Scientist: How can a small protein suit a surface that mixes acidic strand residues, aromatic rings and a loop bearing arginine? That is the problem at this site on a polyketide cyclase/dehydrase.

The target sequence is MYDHVIWPEQFDPRISPIYALNDIDIKAPPEVVWALLVNAENWASYFPPEDRVKILSGDSELQAGTTFHRVTVGFPMSLVVTEYVPGRRIAWSATVDGDSTHSSAYHGWVITPTPDGCHLLTEETQQGEFFLETLGRKHPGALYRYHQEWVERLAQAAEARVAEQQRA

The starting minibinder, 65 residues long, is MVLAVMRLPRPGGPDLDIYVLVDPDADGDPDSPAVQAAIRRKLRVVRAYRPEFGVRESDVEVEVL

Predicted starting complex, target first:
Amino acid sequence: MYDHVIWPEQFDPRISPIYALNDIDIKAPPEVVWALLVNAENWASYFPPEDRVKILSGDSELQAGTTFHRVTVGFPMSLVVTEYVPGRRIAWSATVDGDSTHSSAYHGWVITPTPDGCHLLTEETQQGEFFLETLGRKHPGALYRYHQEWVERLAQAAEARVAEQQRA
Amino acid sequence: MVLAVMRLPRPGGPDLDIYVLVDPDADGDPDSPAVQAAIRRKLRVVRAYRPEFGVRESDVEVEVL
């Protein structure tokens, strides 16, 4: 049985106007992938577009209730971690700063062990006219492409860490 | 990499676009073995994590962008 994101009603993938699903198999243990994922202020060490992440709640990494800010492809966003099951599931809600359309997103991640390492799933739903115009109509597929590069870069970093540990 | 889209029906909402990146060796033909293998793999993931979508292979429309 796979773990799963617990979608708030307004972000339910059955009804949300924007939904992206990305996944990748990773040749690294779940704990290596988890450590990279929750170390949000250092995402740019493997995924350069996330170079302006700041945790606001005083935590050293993402955990239950962490508030953080990021600027993603010019979109300043305020985020709160709403689901946190160490090594298995994390999710956060996000709002676009200063956006009069009240656009928002829910973004979740699930890690499942496999014989050769783990499987990483990430899903995001979005609502509101800012996202509908930019990522729904003007740039369809851009959210998917962004997340696919993200999971590929995370996988490469995790596999590189395993290789380093084996040489040490 | 070639971007393909699966258009999936949703109960109670508009059709959903689910994107798949396909190996650069793909010829851009939606019926090619490489595109079809990538689509089948992604569909297995969708069925595992989103069983409530009730997606059948016969409901899937594929377009290579």

Colleague: It has to match both charge and shape. All structures and outcomes here are computed, reflecting predicted interface quality without experimental support.

Scientist: What comes of the binder mutations R41H, in the helix, and E52D, in a loop?

Colleague: Predicted affinity is about the same, so the start remains the running best. H41 trades salt bridges with target D23 and D25 for a hydrogen bond to D23, while D52 still touches target R14. Those bridges may be dispensable.

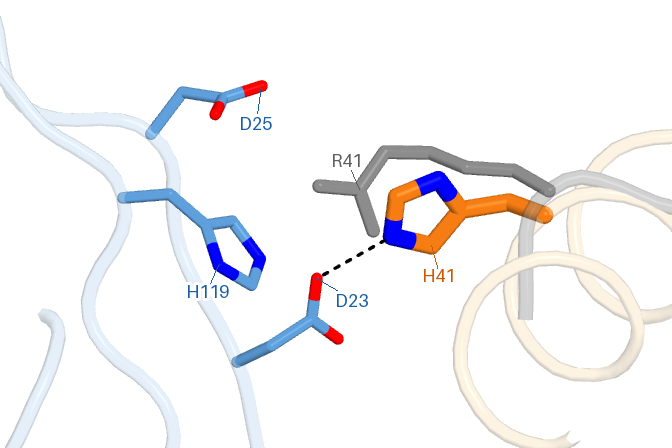
R41H beside target D23, D25 and H119, with the old side chain gray, the new one orange and target residues blue. Here and below, any dashes link polar atoms that lie close in one sampled model; only those that persist from model to model count as bonds in the text.

Scientist: And R10W in a loop, with Y19M in the second strand?

Colleague: The mutant is comparable by the score and is set aside. W10 stays against target R14 but loses hydrogen bonds to the P13 and S16 backbone. M19 keeps tyrosine's contacts with target G141 and Y144, suggesting that a flexible nonpolar chain can serve there.

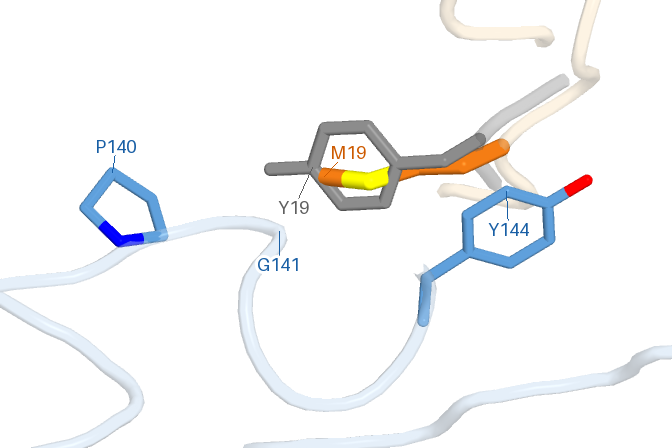
Y19M with target P140, G141 and Y144.

Scientist: What about L16Y in that strand, with helical V45R?

Colleague: It is predicted to bind more weakly. Y16 adds contact with target P13, and R45 pairs with target D23 and D25. However, binder R41 loses its D23 bridge and binder Y49 its hydrogen bond to target T112. Perhaps the neighboring arginines compete.

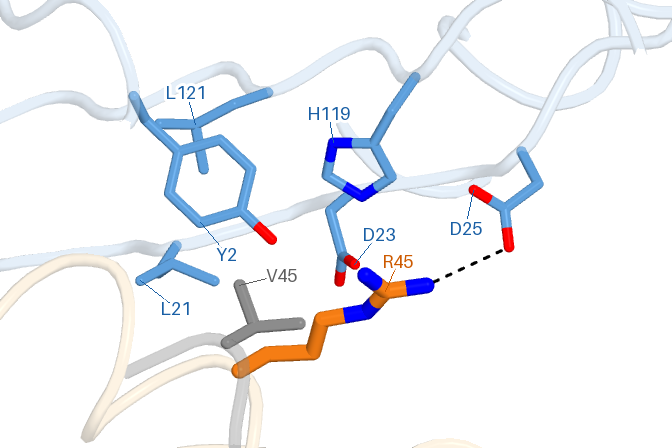
V45R near target D23, D25 and H119.

Scientist: How do A4V and G13R fare?

Colleague: They are expected to enhance affinity, and this mutant becomes the running best. V4, in the first strand, makes no lasting target contact, like alanine before it. Loop residue R13 lies against target I15 and hydrogen-bonds to its backbone, where glycine had no stable partner. That could explain the gain, though neither mutation is isolated.

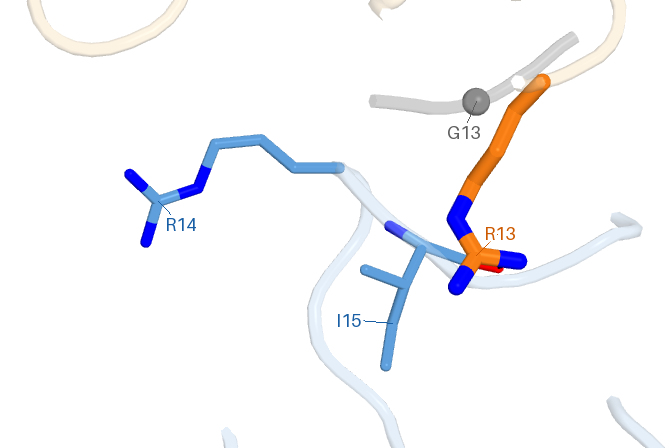
G13R beside target R14 and I15.

Scientist: Building on that, what of I18G and R50N?

Colleague: The pair is predicted to diminish binding. G18 loses the second strand's isoleucine contact with target Y19. Loop residue R50 had reached target W7, the V5 backbone and E123. The shorter, neutral N50 hydrogen-bonds to target Y19 and E123 but cannot keep the E123 salt bridge. Either loss could matter.

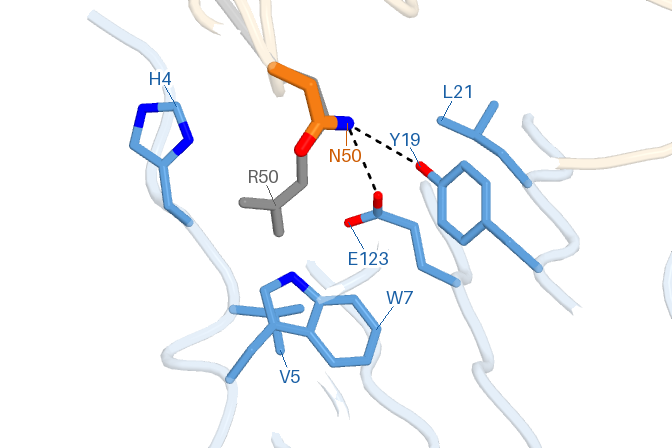
R50N among target V5, W7, Y19 and E123.

Scientist: And A48V with Y49I, both in the helix?

Colleague: That mutant is inferior by the score. V48 still meets target Y2. I49 retains nonpolar contacts with target Y2 and L121, but lacks the hydroxyl for tyrosine's hydrogen bonds to T112 and H119, a plausible cost.

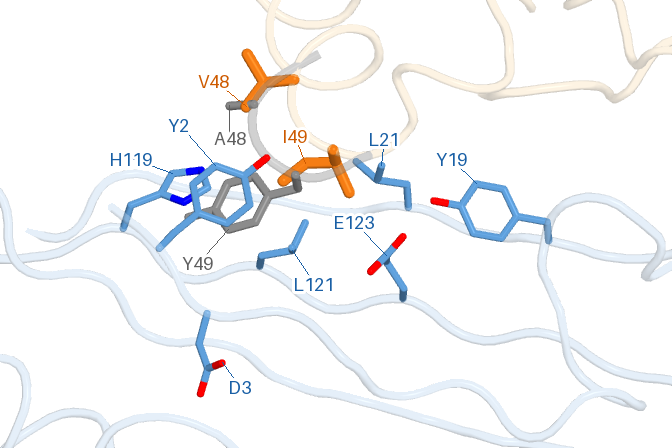
Y49I and A48V with target Y2, L21, H119 and L121.

Scientist: What happens with Y19N and Y49M?

Colleague: They are predicted to bind far worse. N19 keeps target Y144 but loses G141, and binder L21 loses its backbone hydrogen bond to Y144. M49 gives up the bonds to target T112 and H119. Disturbing two patches at once may explain the large drop.

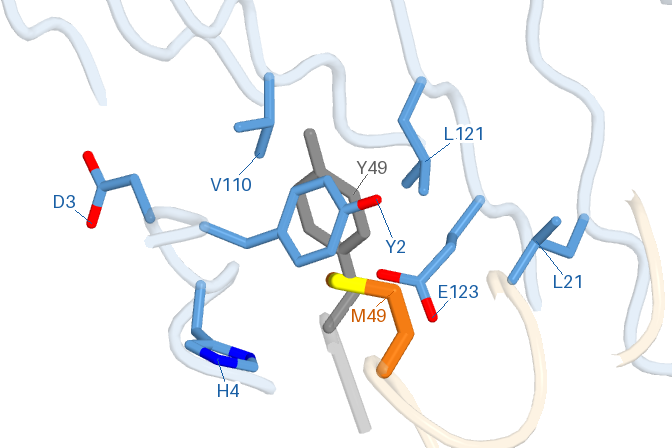
Y49M among target Y2, H4, L21 and L121.

Scientist: What about R13G with L16R?

Colleague: These are expected to reduce affinity. Restoring glycine removes the hold on target I15. R16 abandons leucine's contact with target Y19 and only grazes R14, I15 and S16, so its charge appears to offer little in return.

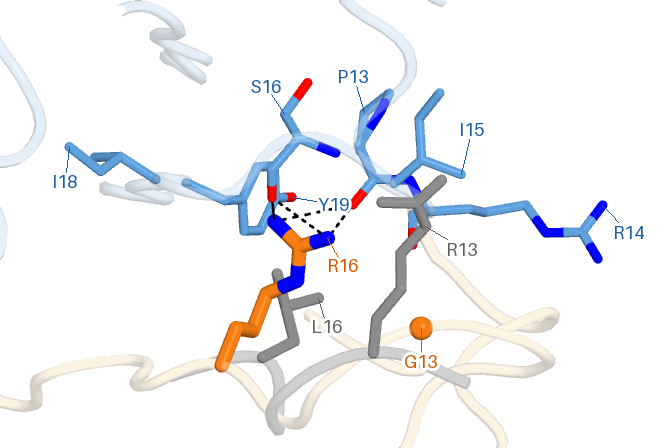
L16R and R13G near target R14, I15, S16 and Y19.

Scientist: And L21K, in the second strand, with E52D?

Colleague: Predicted binding hardly changes, and neither is kept. K21 preserves the backbone hydrogen bond to target Y144 and exchanges packing there for a salt bridge with E152. D52 pairs with target R14 but sits near the similarly charged D12. Gains and costs may cancel.

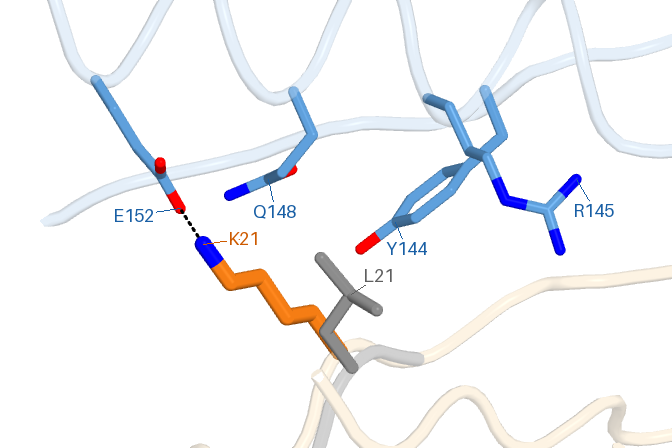
L21K with target Y144, Q148 and E152.

Scientist: How does A48R with R50I compare?

Colleague: It is predicted to bind more weakly. R48 adds a backbone hydrogen bond to target Y2. I50 rests against target P13 and Y19, leaving V5, W7 and E123, while binder Y49 loses its hydrogen bonds. Nonpolar contact seems a poor substitute for arginine's reach and charge.

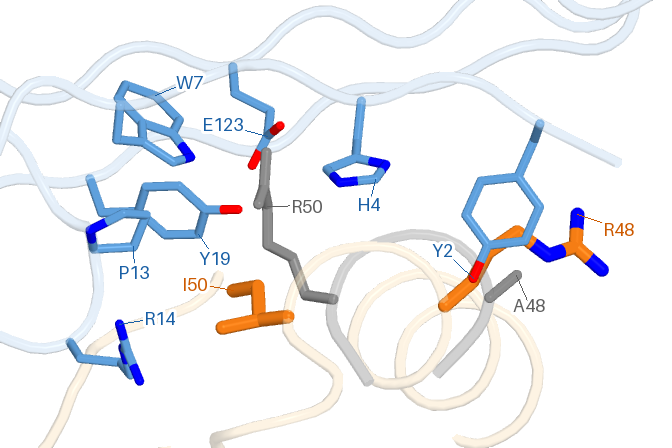
R50I and A48R among target Y2, W7, P13, Y19 and E123.

Scientist: What do R13L and R41N do?

Colleague: They leave expected affinity about level, so the running best stands. L13 touches target I15 without arginine's hydrogen bond, and N41 lets go of target D23 and D25. Binder Y49 shifts from target T112 and H119 to H4, which may compensate.

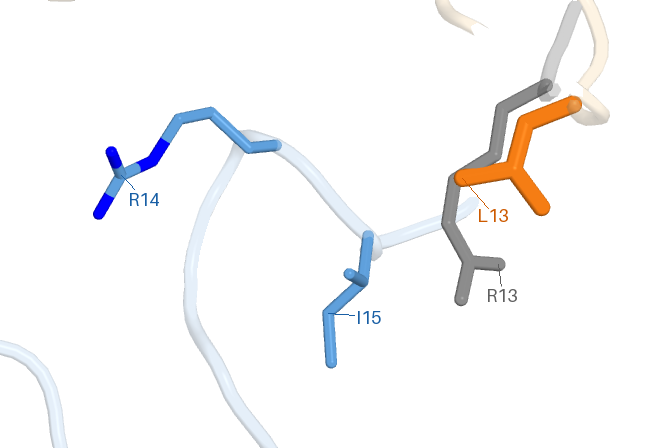
R13L beside target R14 and I15.

Scientist: And R13L paired with Y19P?

Colleague: This mutant is predicted to bind worse. L13 and binder Y49 behave much as in the previous mutant, which points toward P19. It keeps target Y144 but loses G141, and proline, lacking a backbone NH, generally suits strands poorly.

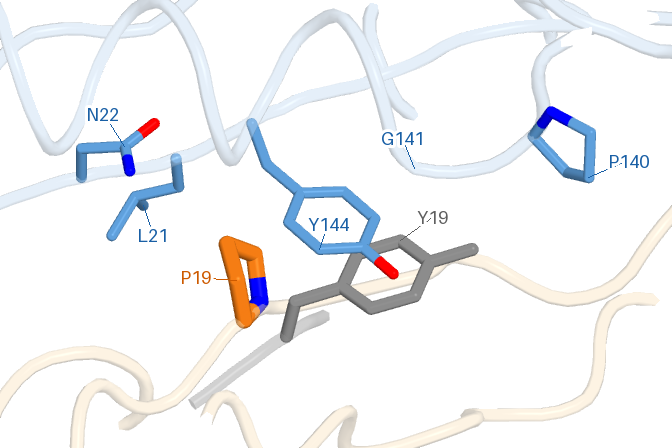
Y19P with target P140, G141 and Y144.

Scientist: What of A48E and E52K?

Colleague: They are predicted to diminish binding. E48 still contacts target Y2, whereas K52 only brushes target R14, where glutamate had rested. Repulsion between positive charges is plausible, although a cost from E48 cannot be excluded.

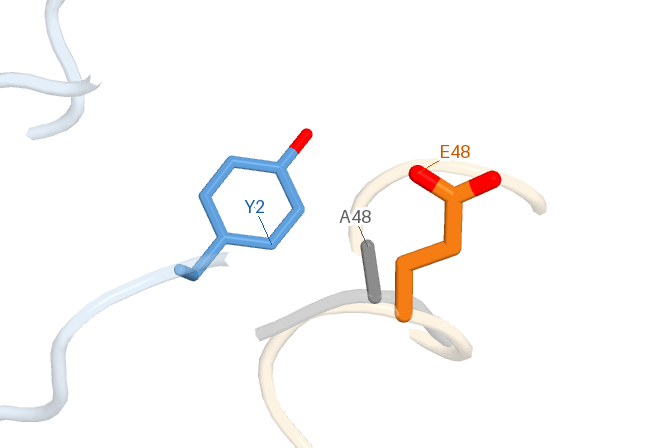
A48E beside target Y2.

Scientist: How about R10F with R13L?

Colleague: The mutant is predicted to bind more tightly and becomes the running best. Both loop arginines give up their hydrogen bonds to the target backbone, and F10 and L13 lie against target R14. Binder L16 gains target P13, and binder V45 gains target H119. Nonpolar groups may suit R14's long side chain better than nearby positive charges do, but the credit belongs to the pair.

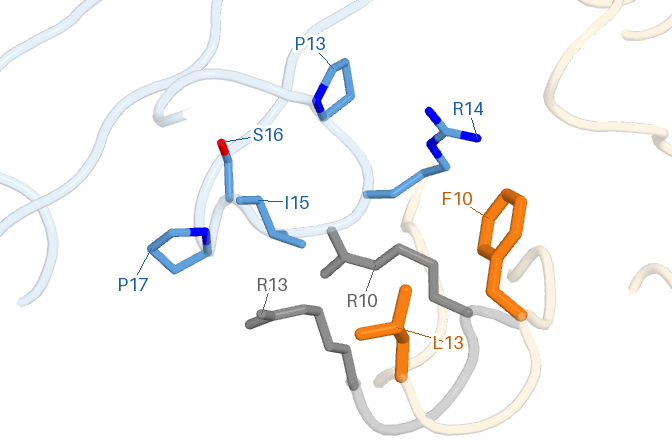
R10F and R13L along target P13, R14, I15 and S16.

Scientist: From there, what about Y49F and R50F?

Colleague: They are expected to reduce affinity sharply. F49 keeps the ring's packing but loses the hydrogen bonds to target T112 and H119. F50 touches target L21 and E123, forfeiting the salt bridge and the V5 and W7 contacts. This patch appears to need polar groups as well as bulk.

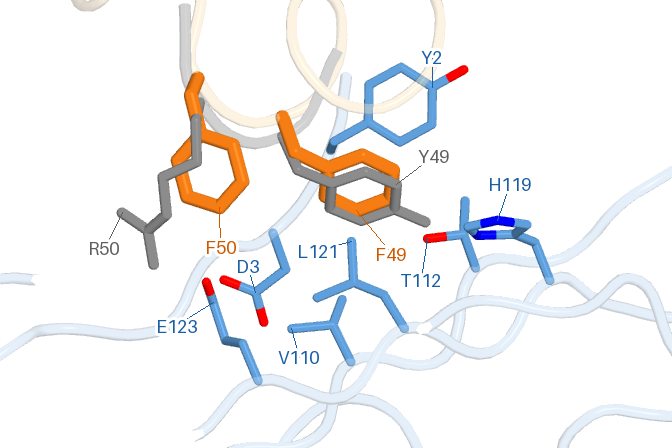
Y49F and R50F among target T112, H119, L121 and E123.

Scientist: And L21A with Y49H?

Colleague: That mutant is inferior by the score. A21 retains the backbone bond to target Y144 but no longer reaches Q148. H49 keeps target Y2 and L121 while losing V110, T112 and H119. Both side chains may simply be too short.

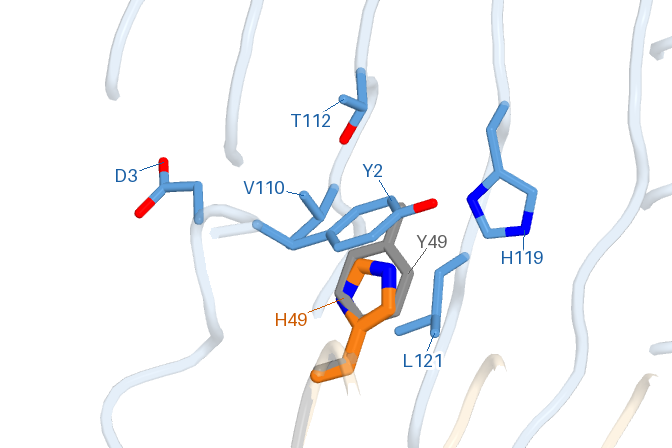
Y49H with target Y2, V110, T112, H119 and L121.

Scientist: Which design is best overall?

Colleague: The one carrying A4V, R10F and G13L, the latter by way of arginine. It is predicted to bind far better than the start, with a confidently modelled interface.

Its sequence is MVLVVMRLPFPGLPDLDIYVLVDPDADGDPDSPAVQAAIRRKLRVVRAYRPEFGVRESDVEVEVL

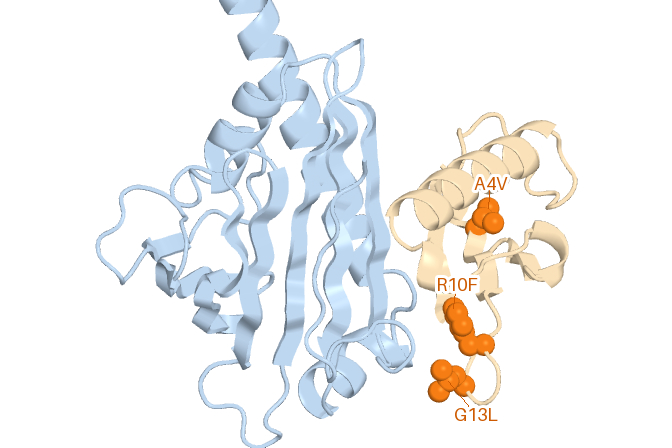
The final complex, with the target pale blue, the binder pale orange and side chains that differ from the start as orange spheres.

Scientist: So what does this target want from a binder?

Colleague: The predictions favor tyrosine at binder position 49, packing among target Y2, V110 and L121 and hydrogen-bonding to T112 and H119. Beside it they favor arginine at 50, reaching target W7 and E123. Every mutant replacing either fares worse, though each carries another mutation too.

They also favor nonpolar side chains at binder positions 10 and 13 together, against target R14, and at 16 and 18, against target Y19. Binder position 19 suits tyrosine, or perhaps methionine, spanning target G141 and Y144. Position 21 bonds through its backbone and accepts leucine or lysine, while 41 appears tolerant.

With the caution that paired mutations require, the predictions argue against proline or asparagine at binder position 19, glycine at 18, and positive charge at 16, 45 or 52. Extra salt bridges do not guarantee better predicted binding.